The target was an ABM domain-containing protein from Ktedonobacterales.

Target sequence: MNITKVQYTVRAEYAAQNKANIDRVVSELRALQRTDLQYSVFVQDDGKTFIHLPRFASKEAEEVFSSLESFKTFVSELQASQPEVPPQAVHLSIVASTNDMLS

Starting minibinder: QSDLERAFELADELQEMLRNDDDDEEKARRIIEEMKELIERLKRRRAAAGGSDAEFEAENDEIDFLSFFLRFMKPYLLNRIRRKKRNQ

A model of the two together, with the target as the first chain:
């Protein structure tokens, strides 16, 4: 099971746009009604450090996510905004979960 | 050094390039291509070894992470390089 943490810090003036772009990704994902992926995005107290936790139960789920036009737009616009801290991705292993979606 | 260890080292190097604002396109492309070759070799070796996915869950998870990492990192880096070329 693949769990990735992606963390980055945007410029303060880009934070609202970043949230809007993430909302579009989440809306598109919800419309697909899939049960084999989970996507949560958090912002730290500074209002500009974002943490994404995509979880995929299959390679097919990851491919669906990566192919979303809203995701491609999110990535492109994030790069163009010149983040204060660029994205860093870390592989995570699940220790425990109450959610069996990814088993 | 195993292929898996090497692939993670290269992923870290790409992320270091981002942190240091290193826009050496040739270096980035060489790292990406080496990572692709390593991931493909890991997938072939895993498929040839057989066994259940449960037996190799940790290794499969790491291979899948590296694949996702490249799907995200490659377009991010290429868009950044293109932007810098337009601004020269």
């Amino acid at each position: 099971m693949n769990i990735t943490k992606v963390q980055y810090t945007v410029r303060a003036e880009y934070a609202a746009q970043n949230k809007a772009n993430i909302d579009r990704v989440v809306s598109e994902l919800r419309a697909l009604q899939r049960t084999d992926l989970q996507y949560s995005v958090f912002v730290q107290d500074d209002g500009k450090t974002f943490i994404h936790l995509p979880r995929f139960a299959s390679k097919e789920a990851e491919e669906v996510f990566s192919s979303l036009e809203s995701f491609k737009t999110f990535v492109s616009e994030l790069q163009a905004s010149q983040p204060e801290v660029p994205p860093q991705a870390v592989h995570l292993s699940i220790v425990a979960s109450t959610n069996d979606m990814l088993s | 050094q195993s292929d898996l260890e090497r692939a993670f080292e290269l992923a870290d190097e790409l992320q270091e390039m981002l942190r240091n604002d290193d826009d050496d396109e040739e270096k980035a492309r060489r790292i990406i291509e080496e990572m692709k070759e390593l991931i493909e070799r890991l997938k072939r070796r895993r498929a040839a070894a057989g066994g259940s996915d449960a037996e190799f869950e940790a290794e499969n998870d790491e291979i899948d992470f590296l694949s996702f990492f490249l799907r995200f990192m490659k377009p991010y880096l290429l868009n950044r390089i293109r932007r810098k070329k337009r601004n020269q």

All structures here were computed, and every effect described rests on a predicted score for the interface, not on a measurement.

## Design 1: position 71

With lysine in place of Arg71, in the binder's third helix, predicted affinity rose. The arginine had formed salt bridges with the target's Glu62 and Glu63. Lysine kept the Glu62 bridge and rested against Ser66, while the binder's Phe68 and Phe72 both reached the target's Phe71. The slimmer side chain may have let these rings settle closer. This became the best design so far.

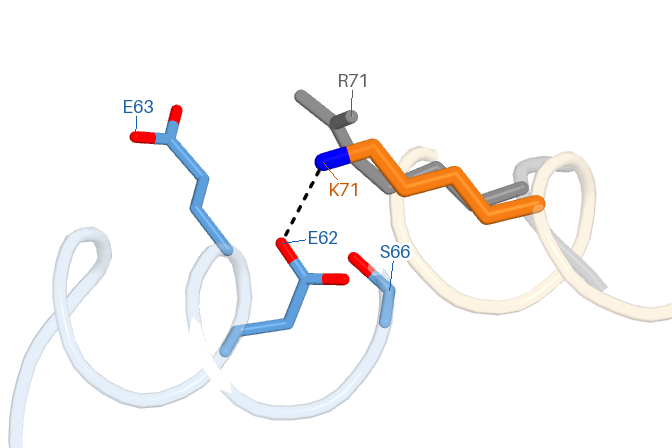
Lysine (orange) in place of Arg71 (gray), with the target's Glu62, Glu63 and Ser66 in blue. Only one of the repeated predictions is pictured each time, with dashes for its possible hydrogen bonds; the discussion ignores those that don't recur across predictions.

## Design 2: position 76

Glutamate in place of Tyr76, also in the third helix, was far inferior by the score. The tyrosine had lain against the target's Val75, Leu78, Gln79, Pro83 and Pro87, whereas glutamate touched only Pro87. A charged group was probably a poor substitute for a ring on this largely nonpolar patch, and new salt bridges from the binder's Lys43 did not make up for it.

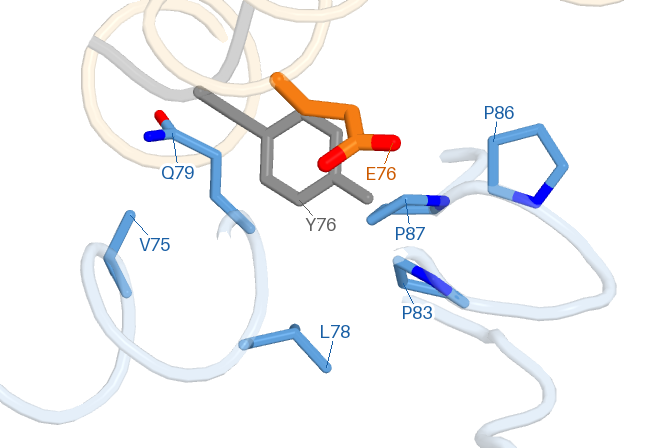
Glutamate in place of Tyr76, with the target's Val75, Leu78, Gln79 and Pro87.

## Design 3: position 76

Predicted affinity fell with histidine in place of Tyr76. Histidine still met the target's Leu78, Gln79 and Pro87, but missed Val75 and Pro83. Its smaller, more polar ring seemed to do only part of tyrosine's job, so tyrosine stayed.

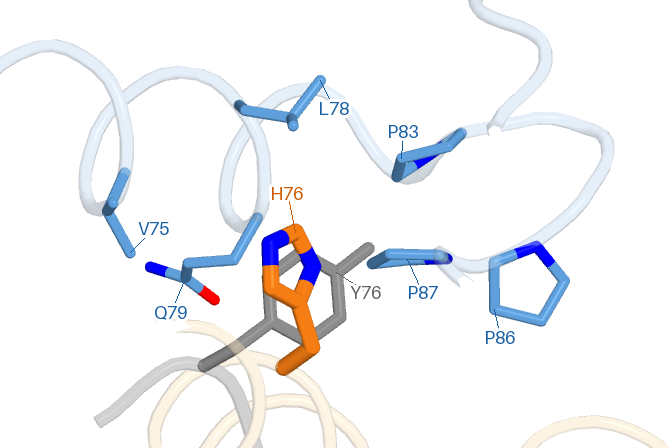
Histidine in place of Tyr76, with the target's Val75, Leu78, Gln79, Pro83 and Pro87.

## Design 4: position 64

Serine in place of Asp64, in the third helix, proved superior by the score. The aspartate had touched the target's Asn2, while serine only grazed Phe56 and Glu62. The binder's Ser67 also gained a hydrogen bond to that glutamate, and its Phe72 reached the target's Phe74. Removing a negative charge near an acidic residue was a plausible cause. The mutation joined Lys71 in the best design so far.

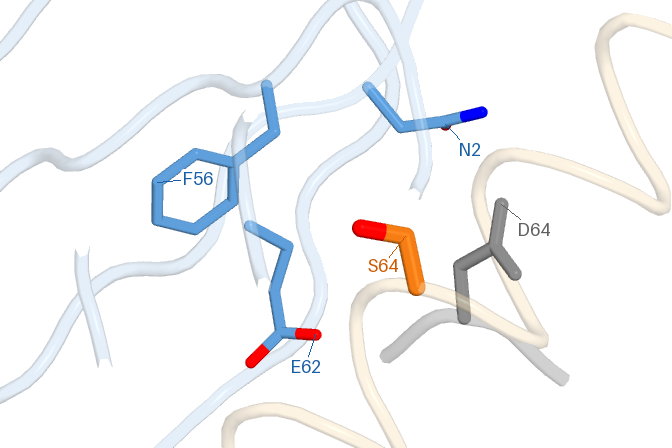
Serine in place of Asp64, with the target's Asn2, Phe56 and Glu62.

## Design 5: position 43

In the binder's second helix, arginine in place of Lys43 left predicted affinity about level. Lysine had hardly reached the target's Glu63. Arginine leaned on the target's Lys59, but brought like charges together, which may have cancelled any benefit. It was not kept.

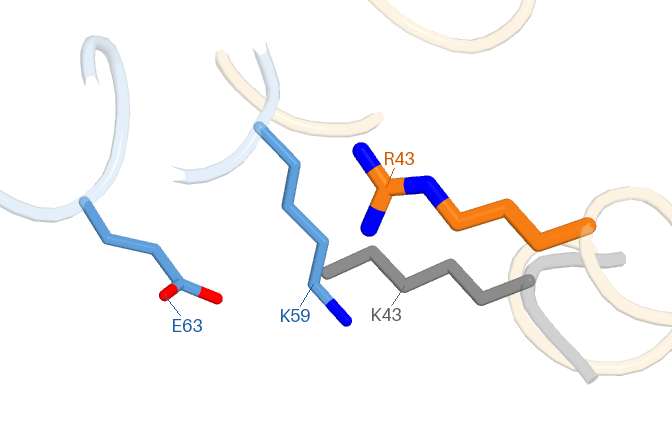
Arginine in place of Lys43, with the target's Lys59 and Glu63.

## Design 6: position 79

Serine in place of Asn79, late in the third helix, made predicted affinity fall sharply. Both side chains touched the target's Gln79, so the contacts did not explain the loss. Asparagine was retained.

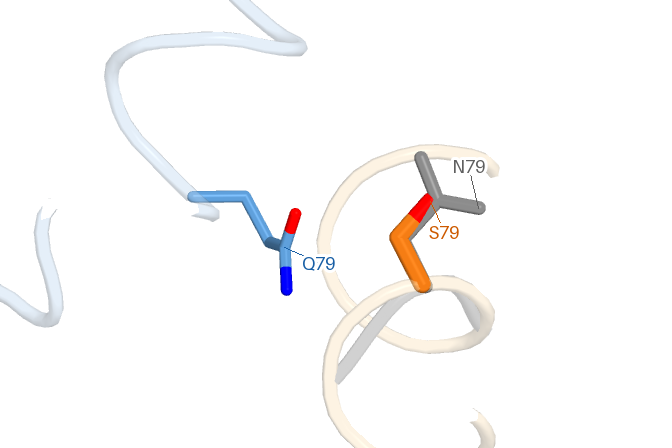
Serine in place of Asn79, with the target's Gln79.

## Design 7: position 43

Aspartate in place of Lys43 raised predicted affinity. Where lysine had only brushed the target's Glu63, aspartate formed a salt bridge with its Lys59. The binder's Asn60 and Ser64 gained hydrogen bonds to the target backbone at Ala57 and Lys59, respectively, and its Ser67 also met Lys59. Since arginine had brought no gain here, opposite charge was the likely advantage. Asp43 was carried forward with Ser64 and Lys71.

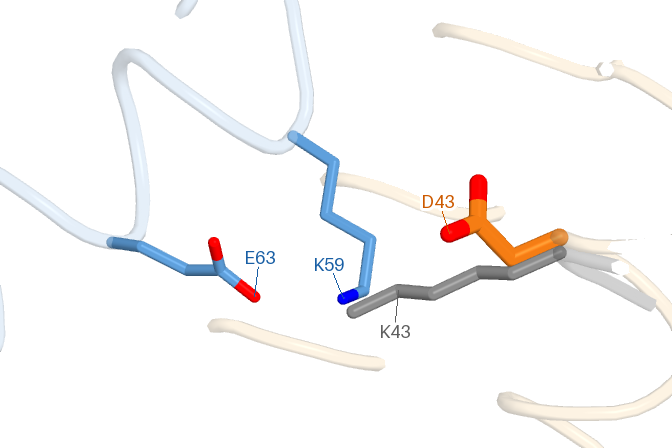
Aspartate in place of Lys43, with the target's Lys59 and Glu63.

## Design 8: position 60

Leucine in place of Asn60, early in the third helix, made little difference to the score. The hydrogen bond to the backbone of the target's Ala57 disappeared, and leucine found no lasting partner. That bond apparently contributed little, and the best design so far stood.

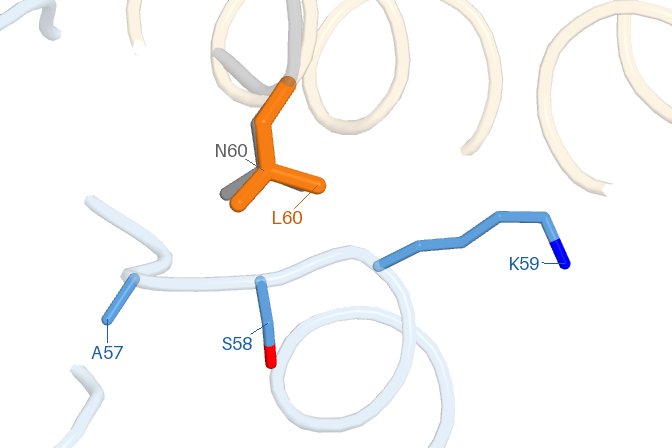
Leucine in place of Asn60, with the target's Ala57, Ser58 and Lys59.

## Design 9: position 76

Glutamate in place of Tyr76, now alongside Ser64 and Asp43, lowered predicted affinity steeply. It kept the target's Gln79, Pro83 and Pro87 within reach but lost Leu78, and the binder's Phe68 and Phe72 came away from the target's Thr4 and Val75. Merely touching the patch was apparently not enough without tyrosine's broad ring.

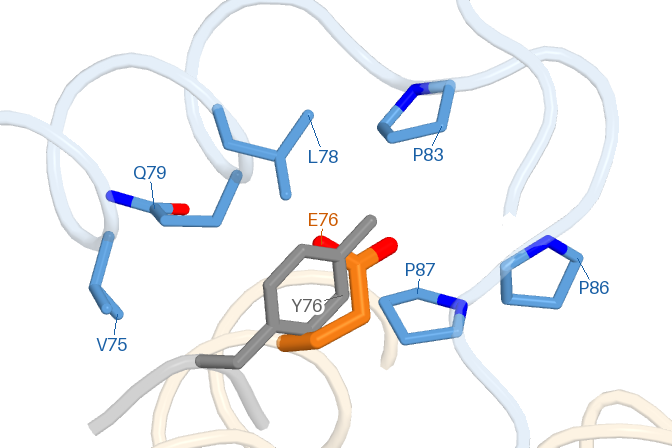
Glutamate in place of Tyr76, with the target's Leu78, Gln79, Pro83 and Pro87.

## Design 10: position 67

The design with glutamine in place of Ser67, in the third helix, was inferior by the score. Serine had sat against the target's Lys59 and hydrogen-bonded to its Glu62, but glutamine scarcely met either. The binder's Asn60 and Ser64 also lost their bonds to the target backbone, suggesting that the longer side chain disturbed a close fit.

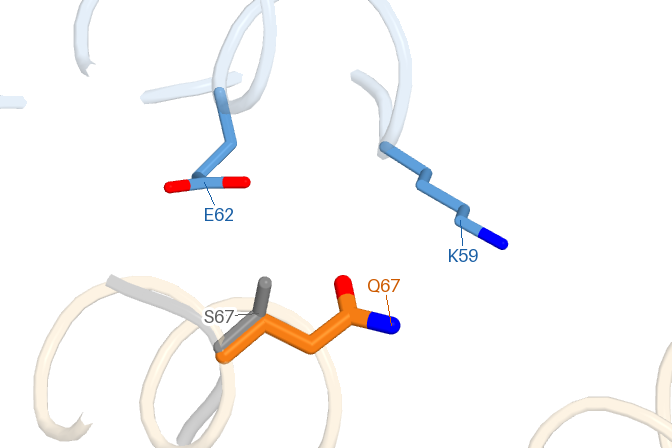
Glutamine in place of Ser67, with the target's Lys59 and Glu62.

## Design 11: position 68

A large fall in predicted affinity came with leucine in place of Phe68, midway along the third helix. The ring had spanned the target's strand residues Thr4, Pro54 and Phe56 and its helical Glu62, Phe65 and Phe71. Leucine lost Thr4 and Pro54, and the binder's Phe65 and Phe69 lost contacts too. Although hydrophobic, leucine was probably too small to bridge the site.

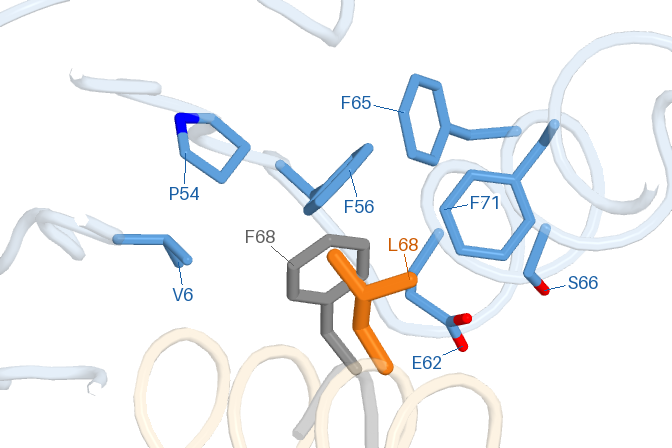
Leucine in place of Phe68, with the target's Pro54, Phe56, Phe65 and Phe71.

## Design 12: position 79

The score was essentially unchanged with leucine in place of Asn79. Leucine preserved the contact with the target's Gln79 and added Ser76. Given the serine result, this position may have needed some bulk more than an amide group. The mutation was not adopted.

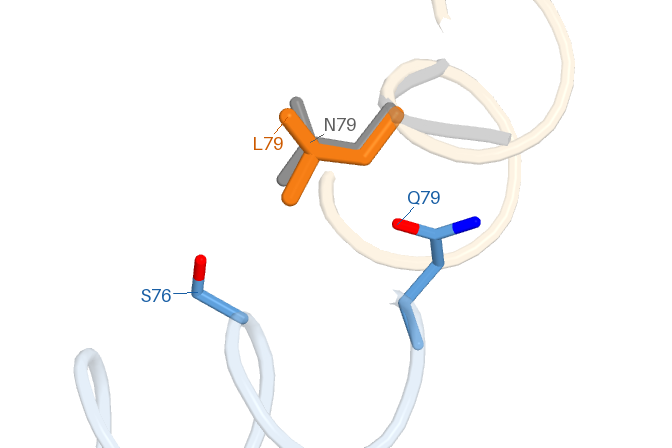
Leucine in place of Asn79, with the target's Ser76 and Gln79.

## Design 13: position 60

With arginine in place of Asn60, predicted affinity held steady. Arginine made the same hydrogen bond to the backbone of the target's Ala57, and its extra length and charge found no new partner. Asparagine remained.

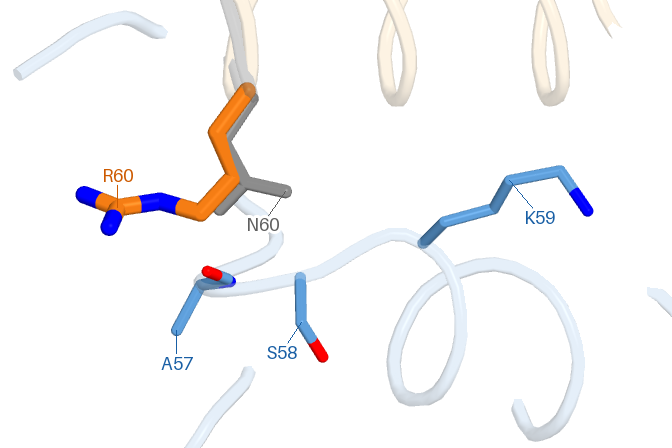
Arginine in place of Asn60, with the target's Ala57, Ser58 and Lys59.

## Design 14: position 65

Leucine in place of the binder's Phe65, in the third helix, was inferior by the score. The ring had covered the target's strand residues Thr4, Ala89, Val90 and His91, whereas leucine shifted to Asn2, Ile3 and Phe56. The binder's Asp43 salt bridge and a Gln15 backbone hydrogen bond were also lost, so the flat ring may have helped position the whole binder.

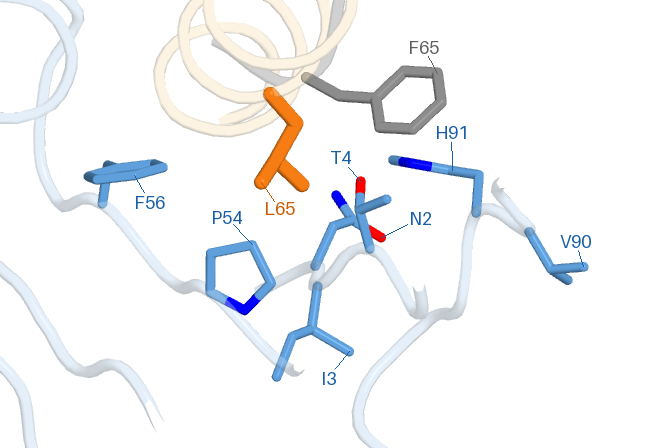
Leucine in place of the binder's Phe65, with the target's Asn2, Ile3, Thr4, Val90 and His91.

## Design 15: position 64

Leucine in place of Ser64 neither raised nor lowered predicted affinity appreciably. It traded serine's hydrogen bond to the target's Lys59 backbone for packing against Ser58 and Lys59. This fitted the idea that shedding aspartate's charge had mattered more than serine itself. Serine was kept.

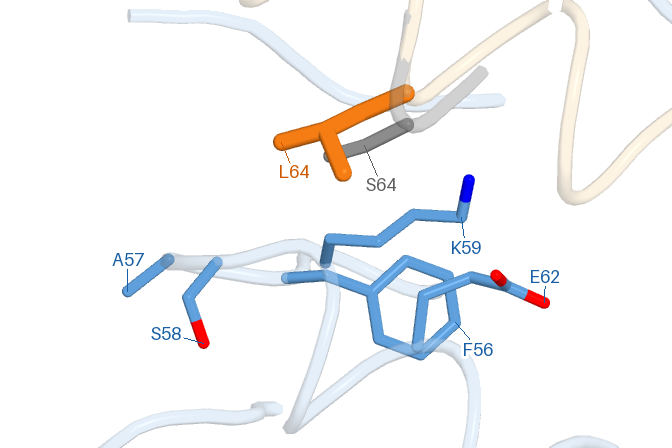
Leucine in place of Ser64, with the target's Ser58, Lys59 and Glu62.

## Design 16: position 60

Methionine in place of Asn60 scored much like the best design so far and was not retained. It gave up the hydrogen bond to the target's Ala57 and only skimmed Ser58 and Lys59. As with leucine and arginine, the position seemed indifferent to side-chain chemistry.

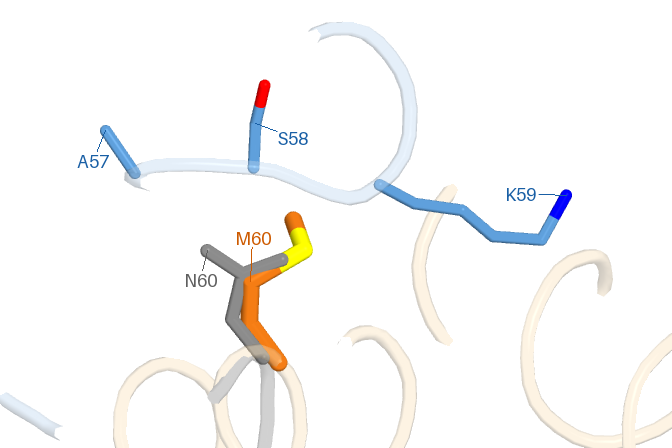
Methionine in place of Asn60, with the target's Ala57, Ser58 and Lys59.

## Design 17: position 75

Phenylalanine in place of Pro75, in the third helix, sent predicted affinity far down. Proline had barely met the target's Val75, and the ring packed against both Val75 and Lys72. However, in the binder's first helix, Phe8 lost the target's His91, and Gln15 lost contacts with Gln88 and Ala89. The added bulk, or the removal of proline's backbone constraint, may have shifted how the binder sat.

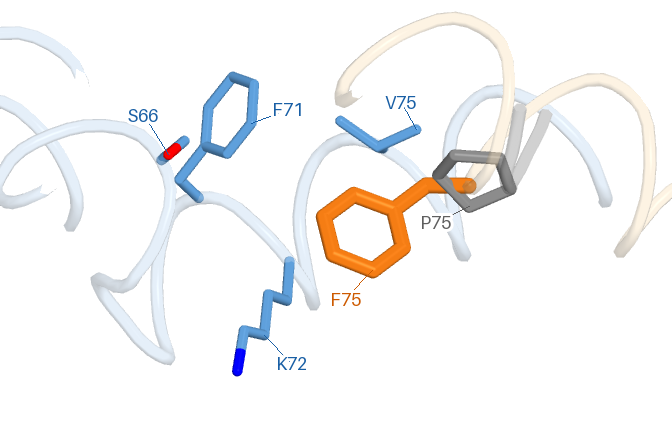
Phenylalanine in place of Pro75, with the target's Lys72 and Val75.

## Design 18: position 72

By the score, glutamine in place of Phe72, in the third helix, was greatly inferior. The ring had nestled among the target's Val6, Phe71, Phe74, Val75, Leu78 and Pro87, and glutamine held on to Phe71 alone. A polar amide probably left this hydrophobic pocket poorly filled.

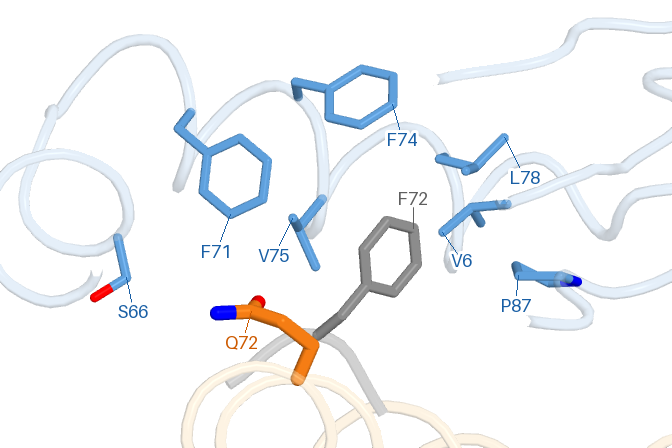
Glutamine in place of Phe72, with the target's Val6, Phe71, Phe74, Val75, Leu78 and Pro87.

## Design 19: position 15

With phenylalanine in place of Gln15, in the first helix, predicted affinity fell a long way. Glutamine had made backbone-mediated hydrogen bonds with the target's Gln88 and Ala89. The ring merely rested on Gln88, and the binder's Arg19 lost its own bond to that residue. This strand appeared to need a hydrogen-bonding partner, which a phenyl ring could not be.

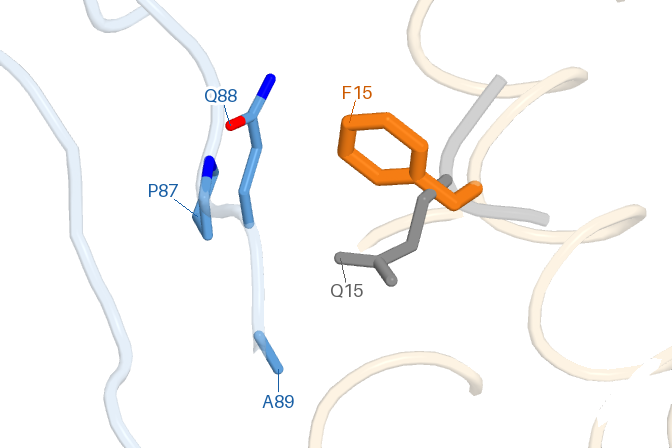
Phenylalanine in place of Gln15, with the target's Pro87, Gln88 and Ala89.

## What the predictions favored

The overall best was design 7, with lysine in place of Arg71, serine in place of Asp64 and aspartate in place of Lys43. It was far superior to the starting design by the score, and its interface was predicted with confidence.

Final sequence: QSDLERAFELADELQEMLRNDDDDEEKARRIIEEMKELIERLDRRRAAAGGSDAEFEAENDEISFLSFFLKFMKPYLLNRIRRKKRNQ

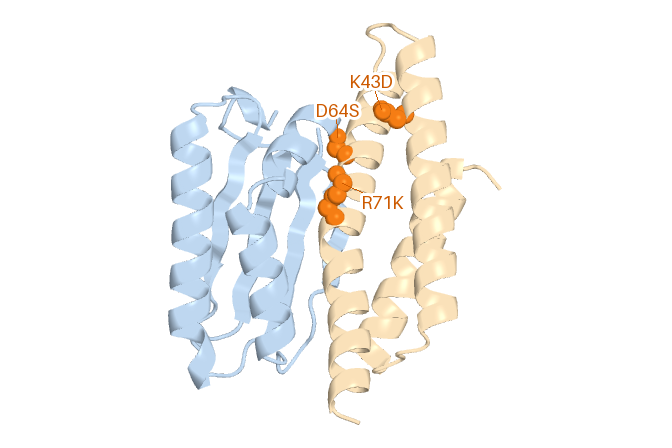
The final complex, with the target pale blue, the binder pale orange and the mutated side chains as orange spheres.

The predictions favored large aromatic side chains along the binder's third helix: Phe65 on the target's strands, Phe68 between strands and helices, Phe72 in the hydrophobic pocket, and Tyr76 against the target's Leu78 and nearby prolines. Every smaller or more polar replacement tried at these positions lowered predicted affinity.

Around that core, they favored hydrogen bonding from the binder's Gln15 to the target's Gln88 and Ala89, an acidic residue at binder position 43 facing the target's Lys59, and Lys71 and a small Ser67 facing the target's Glu62. Binder position 64 did better uncharged than acidic, position 60 tolerated everything tried, and position 79 accepted asparagine or leucine. The predictions argued against serine at 79, glutamine at 67, and phenylalanine at 15 or 75, where a new ring cost interactions elsewhere.